Biochemist: One small alanine sits amid the lysines and arginines of a helix in uL29, a large ribosomal subunit protein from Pseudomonadota. How does an antibody Fv meet that surface?

The target: MKASELRGKDAAGLNQELSELLKAQFSLRMQKATQQLQNTSQLKKVRKDIARVQTVLTQKANAK

The starting Fv: VH: QVQLQQPGAELVMPGASVKLSCKASGYTFTDYFMHWVKQRPGEGLEWIGEIFPNGSNKNDNQKFKGKATLTVDKSSSTAYMQLSSLTSEDSAVYYCARGDNDDYEIISMVYWGQGTSVTVSS VL: DIQMTQSPSSLSASLGGKVTITCKASQDIDKELAWYQHKPGKGPRLLIHYSSKLQPGIPSRFSGSGSGRDYSFSISNLEPVDIATYYCLQEHGDDTFGAGTKLELK

This is the structural model for those sequences.
């Protein structure tokens, strides 16, 4: 997921992306806790994408 | 501009603990991961772990479990790393570094502190 | 954990020359690899991310390539300011540095 693509979205679109990423993170954490997660790098990718969306949201709020 | 300010040196006794600080400025502290990296004299860089200040404590290198504890103080924009039960193996330079979410594929540590030299002396 | 095997451990090269450093990962890391320059007394400097993408402000004489498990980094037209230790960093899983390559001038 690219920061430039995220910057092209409005706040509503960004919050939708964040909601989807948080759902994915919860699912992956559940899979890890039950030893069903085969590729733990997915947790890192989701963790970084969440941070990226949050960063863009903050940058948009500060640019006003 | 992004700045990460670390104390230059710490002299500590074996068996003690030390809490290293990394004061961030020039950006929104809670929106970026903070990393910690170790370098012993004459050796390479070694990743210790990362913390996302606006969330629960995060991902550590298993090698440092029980040795390094990462925390933040959001109100002062400061990241901390506590090193416990110090031995000579802990004598090193410790860097803090901020990840970058601004470009699409940058997940890398872009901004670095100058490092704190920890000396564990008998 | 993903292990990185960096070669060589040291290099001696002439001004104006070219050097190449390699890193091999223990598994496919999908180009999620960075190259750092480190000089004593300073924090490391990010040169290249995502295997081949040059950071803003980094001269084009630095380059990187690779995919899968095999990655390389080159410096052409060597200058005295390039004397440093260079590290690869895999970012696919929990971060792991290569052992480093110390570059010296002849």
């Amino acid at each position: 997921m690219k920061a430039s693509e995220l910057r092209g979205k409005d706040a509503a679109g960004l919050n939708q992306e964040l909601s989807e990423l948080l759902k994915a993170q919860f699912s992956l954490r559940m899979q890890k806790a039950t030893q069903q997660l085969q590729n733990t790098s997915q947790l890192k990718k989701v963790r970084k994408d969440i941070a990226r969306v949050q960063t863009v949201l903050t940058q948009k709020a500060n640019a006003k | 501009q992004v700045q990460l300010q670390q104390p230059g040196a710490e002299l500590v006794m074996p068996g003690a603990s030390v809490k290293l600080s990394c004061k961030a400025s020039g950006y929104t502290f809670t929106d970026y991961f903070m990393h910690w990296v170790k370098q012993r004299p004459g050796e390479g860089l070694e990743w210790i772990g990362e913390i996302f200040p606006n969330g629960s404590n995060k991902n550590d290198n298993q090698k440092f479990k029980g040795k390094a504890t990462l925390t933040v103080d959001k109100s002062s924009s400061t990241a901390y790393m506590q090193l416990s039960s110090l031995t000579s193996e802990d004598s090193a330079v410790y860097y803090c570094a901020r990840g970058d979410n601004d470009d699409y594929e940058i997940i890398s540590m872009v901004y670095w502190g100058q490092g704190t030299s920890v000396t564990v002396s008998s | 954990d993903i292990q990185m095997t960096q070669s060589p451990s040291s290099l001696s090269a002439s001004l104006g020359g070219k050097v190449t450093i390699t890193c091999k990962a223990s598994q496919d890391i999908d180009k999620e690899l960075a190259w750092y320059q480190h000089k004593p007394g300073k924090g490391p400097r990010l040169l290249i991310h995502y295997s081949s993408k040059l950071q803003p402000g980094i001269p084009s004489r630095f380059s990187g390539s690779g995919s899968g498990r095999d990655y390389s980094f080159s410096i052409s037209n060597l200058e005295p300011v390039d004397i440093a230790t260079y590290y690869c960093l895999q970012e696919h899983g929990d971060d792991t540095f290569g052992a480093g390559t110390k570059l010296e001038l002849k």

Structural biologist: Every structure and outcome here is predicted, not measured. Numbering runs sequentially along each chain. Heavy-chain F33 and F52 rest against that alanine, target A51. Heavy-chain E50 forms salt bridges with target R47 and K48, and light-chain D95 with target K44.

Biochemist: What happens with heavy-chain N101F and light-chain D30S?

Structural biologist: Predicted binding is improved, and both are kept. In CDR-H3, the asparagine touched target R52, while phenylalanine also covers A51, plausibly burying more nonpolar surface. Heavy-chain D103 gains hydrogen bonds to target A3 and S4. Light-chain position 30 makes no lasting contact either way, though its effect is not isolated.

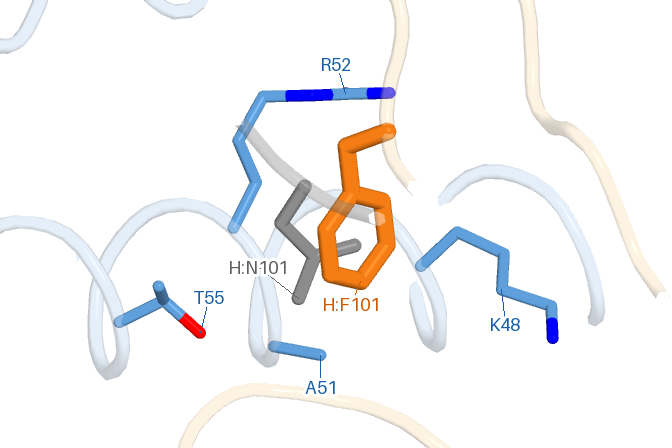
Heavy-chain N101F near target A51 and R52, with the old side chain gray, the new one orange and target residues blue. Here and below, any dashes link polar atoms that lie close in one sampled model; the description keeps to bonds found in a majority of the models.

Biochemist: And adding heavy-chain N57M, in CDR-H2?

Structural biologist: It is predicted to bind better and becomes the best design so far. Methionine gives up a hydrogen bond to the backbone of target R47 but lies against both R47 and I50. Greasy contact with the isoleucine probably outweighs that loss.

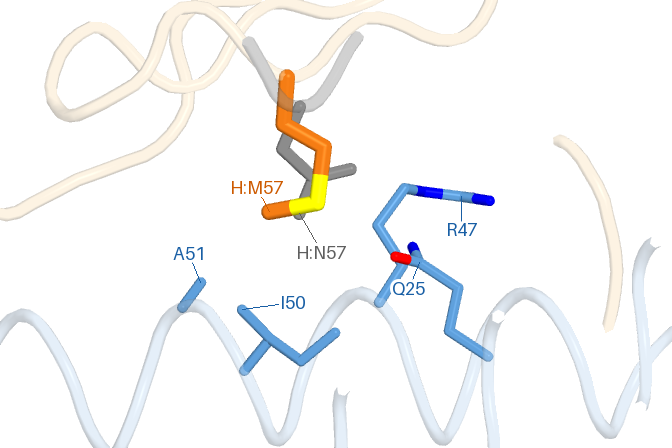
Heavy-chain N57M near target R47 and I50.

Biochemist: What about heavy-chain D31G with D103E?

Structural biologist: Predicted binding is sharply reduced. In CDR-H1, glycine keeps the backbone hydrogen bond to target T55 but loses the packing there. Glutamate still bonds to target S4, yet heavy-chain F33 and E50 both lose target K48. Either substitution could be responsible.

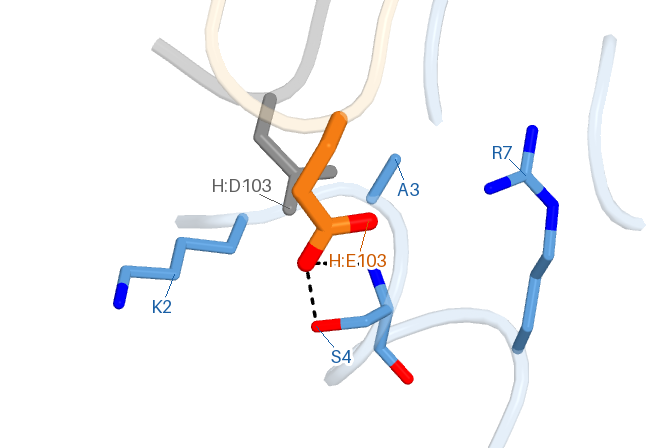
Heavy-chain D103E near target A3 and S4.

Biochemist: Heavy-chain N54D with light-chain G93I?

Structural biologist: That design is far less likely to bind, by the model. Heavy-chain position 54 only grazes the target either way. In CDR-L3, isoleucine meets target S41, and the backbone hydrogen bond to K44 passes to light-chain D94. Glycine may permit a loop shape that isoleucine resists.

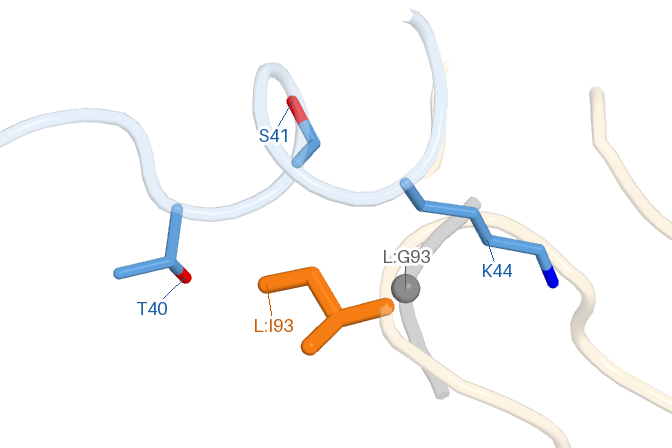
Light-chain G93I near target S41 and K44.

Biochemist: How does heavy-chain F52I fare?

Structural biologist: It is predicted to be severely damaging. The CDR-H2 ring lay against target A51 and Q54, whereas isoleucine merely brushes A51 and T55. Heavy-chain D31 also loses target T55. A shorter, branched side chain apparently cannot fill that space.

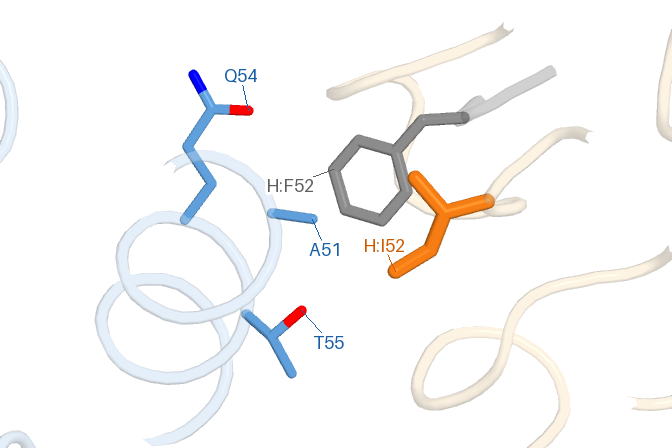
Heavy-chain F52I near target A51, Q54 and T55.

Biochemist: Heavy-chain D31T with N59D?

Structural biologist: The pair is predicted to bind much worse. Threonine keeps the backbone bond to target T55 but packs against T58 instead. Aspartate, like the asparagine, touches target R47 without a salt bridge. The Fv shifts, separating heavy-chain F101 from target R52 and light-chain H92 from target S41.

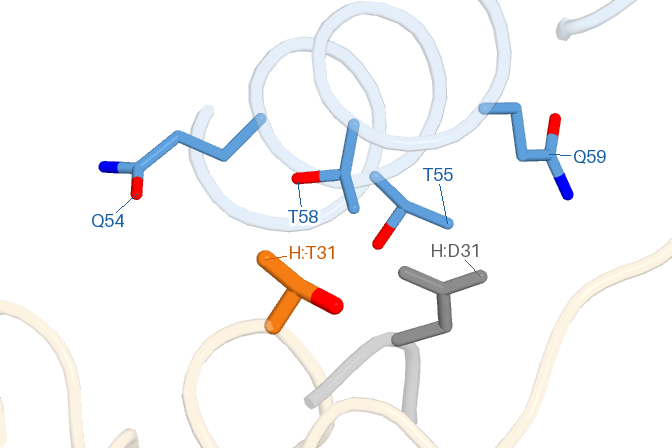
Heavy-chain D31T near target T55 and T58.

Biochemist: What do heavy-chain F33E and F101Q do?

Structural biologist: Predicted binding is greatly reduced. Glutamate gains a salt bridge to target K48 and glutamine a hydrogen bond to T55, but the rings' packing across R47, K48, A51 and R52 disappears, and the Fv moves. Even on this basic helix, polar bonds seem a poor exchange for buried surface.

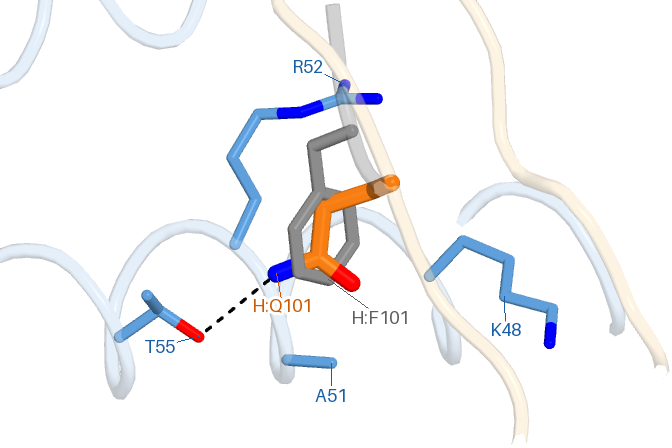
Heavy-chain F101Q near target A51, R52 and T55.

Biochemist: And heavy-chain F52M?

Structural biologist: The design is much less likely to bind, by the model. Methionine only skims target A51 and T55, losing the ring's contact with Q54, and heavy-chain F101 leaves target A51. Together with isoleucine, this suggests that hydrophobicity is insufficient without a broad, flat shape.

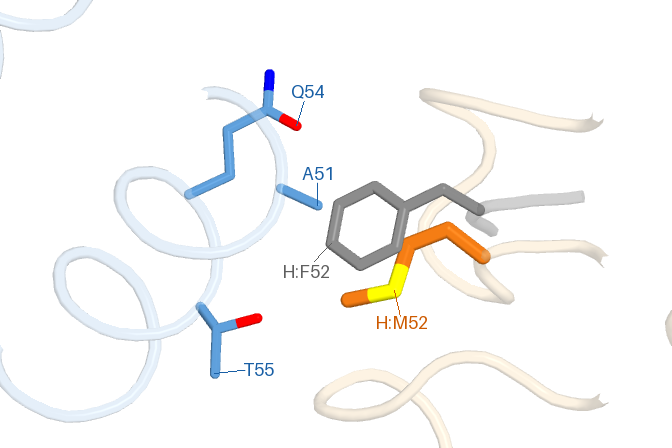
Heavy-chain F52M near target A51, Q54 and T55.

Biochemist: Heavy-chain F52Y with D102L?

Structural biologist: These are predicted to be advantageous and join the best design so far. Tyrosine preserves the packing against target A51 and Q54, adding hydrogen bonds to T55 and the helix backbone. Where aspartate hardly reached target R52, leucine nestles against A3, R52 and T55 and bonds backbone to backbone with A3. Heavy-chain F101 also gains target K48. Both substitutions plausibly contribute.

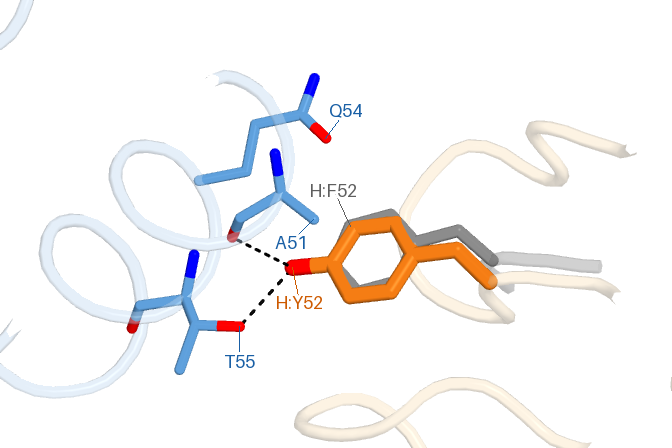
Heavy-chain F52Y near target A51, Q54 and T55.

Biochemist: What about heavy-chain D31E?

Structural biologist: It is predicted to bind worse. Glutamate still touches target T55 but loses aspartate's hydrogen bonds to T55 and Q59, and heavy-chain F101 and L102 shed contacts too. The charge is the same, so length is the likely problem.

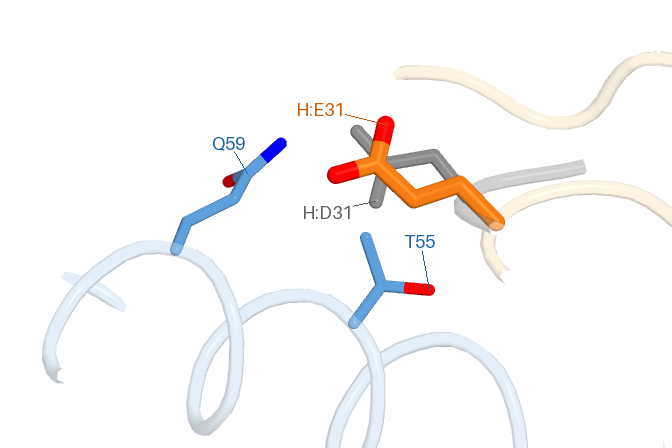
Heavy-chain D31E near target T55 and Q59.

Biochemist: And heavy-chain D31E together with F101N?

Structural biologist: Predicted binding is reduced steeply. Glutamate loses the same bonds, and asparagine makes no stable contact where the ring covered target K48, A51 and R52. Since D31E alone costs less, the comparison supports a role for heavy-chain F101.

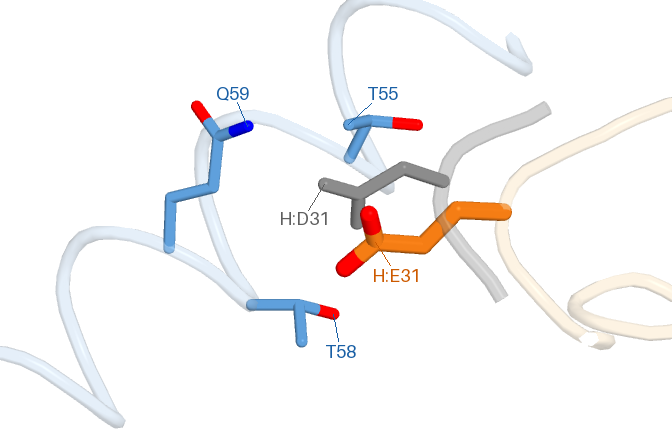
Heavy-chain D31E near target T55, T58 and Q59.

Biochemist: Heavy-chain D103W?

Structural biologist: That is predicted to be highly damaging. Aspartate formed a salt bridge with target R7 and a hydrogen bond to the S4 backbone, whereas tryptophan only leans on R7. This spot near the target's N-terminus appears to suit a compact acid.

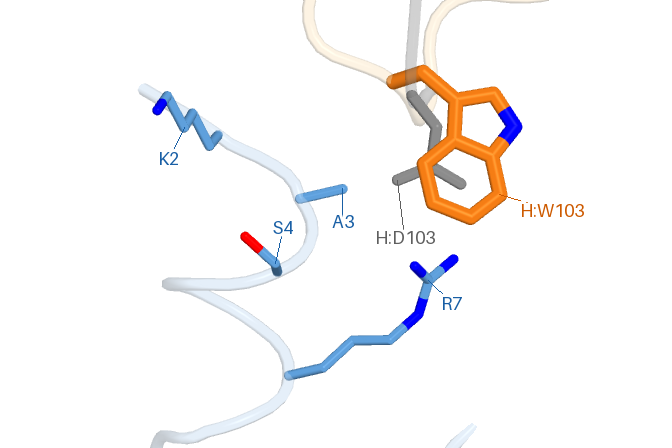
Heavy-chain D103W near target S4 and R7.

Biochemist: Heavy-chain N54R with F101Y?

Structural biologist: The design is less likely to bind, by the model. Arginine keeps the hydrogen bond to target T58 and adds packing against Q54 and T58, but tyrosine holds none of phenylalanine's contacts. Its hydroxyl may fit poorly, or the arginine may disfavor an already positive surface.

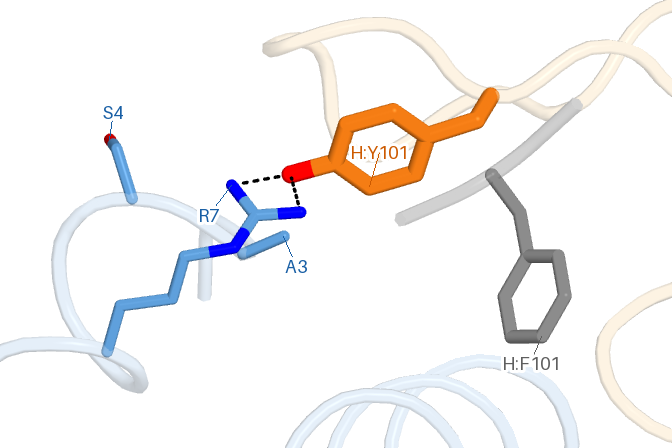
Heavy-chain F101Y with target A3, S4 and R7, the old binder overlaid on the new pose.

Biochemist: Heavy-chain E50D with F101H?

Structural biologist: Predicted binding is strongly reduced. The shorter acid keeps the salt bridge to target R47 but loses K48. Histidine, more polar than phenylalanine, finds no steady contact. Either loss could explain the drop.

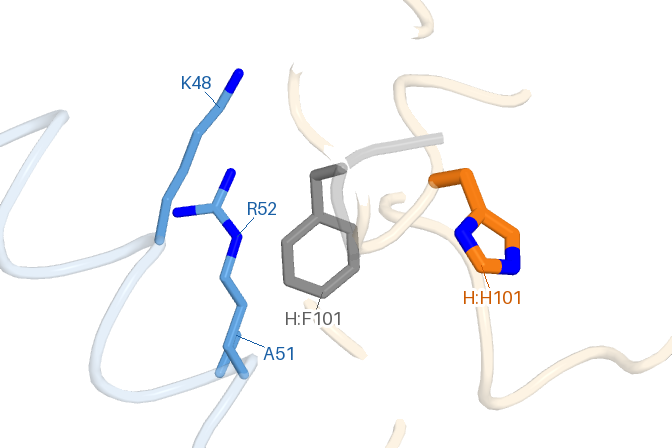
Heavy-chain F101H near target K48, A51 and R52.

Biochemist: Heavy-chain M57H with L102Y?

Structural biologist: They are predicted to bind far worse. Methionine covered target R47, I50 and A51, and leucine A3, R52 and T55. With the replacements, the model cannot place the Fv reliably, so contacts offer no explanation.

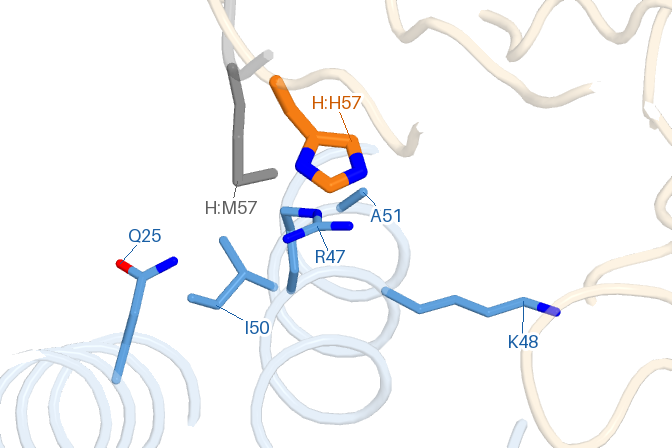
Heavy-chain M57H near target R47, I50 and A51.

Biochemist: Which design is best overall?

Structural biologist: The one carrying heavy-chain F52Y, N57M, N101F and D102L with light-chain D30S. It is predicted to bind far better than the start, with a confidently modelled interface.

Its sequence: VH: QVQLQQPGAELVMPGASVKLSCKASGYTFTDYFMHWVKQRPGEGLEWIGEIYPNGSMKNDNQKFKGKATLTVDKSSSTAYMQLSSLTSEDSAVYYCARGDFLDYEIISMVYWGQGTSVTVSS VL: DIQMTQSPSSLSASLGGKVTITCKASQDISKELAWYQHKPGKGPRLLIHYSSKLQPGIPSRFSGSGSGRDYSFSISNLEPVDIATYYCLQEHGDDTFGAGTKLELK

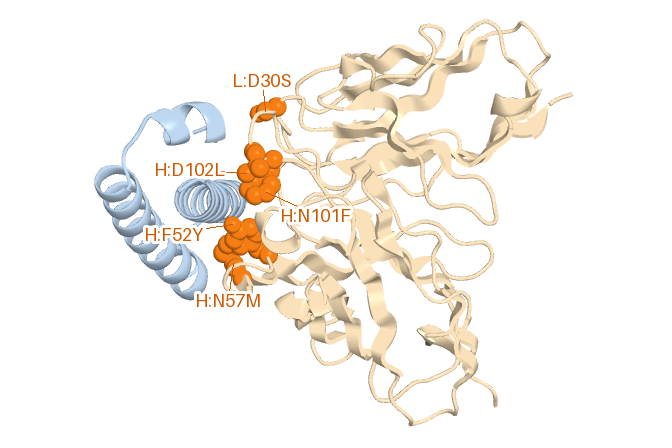
The final complex, with the target pale blue, the binder pale orange and side chains that differ from the start as orange spheres.

Biochemist: So what does this target want?

Structural biologist: The predictions favor rings around target A51: phenylalanine at heavy-chain 33 and 101, and tyrosine at 52. Beside them, heavy-chain M57 covers target I50, and heavy-chain L102 spans target A3, R52 and T55. Acids meet the positive charges: heavy-chain E50 at target R47 and K48, heavy-chain D103 at target R7, and light-chain D94 and D95 at target R47 and K44. Heavy-chain D31 bonds to target T55 and Q59, and light-chain G93 to target K44.

The predictions argue against aliphatic side chains at heavy-chain 52, a longer acid at 31 and tryptophan at 103. With less certainty, since these came in pairs, they also disfavor polar replacements for heavy-chain F33 or F101, shortening heavy-chain E50 and adding bulk at light-chain 93.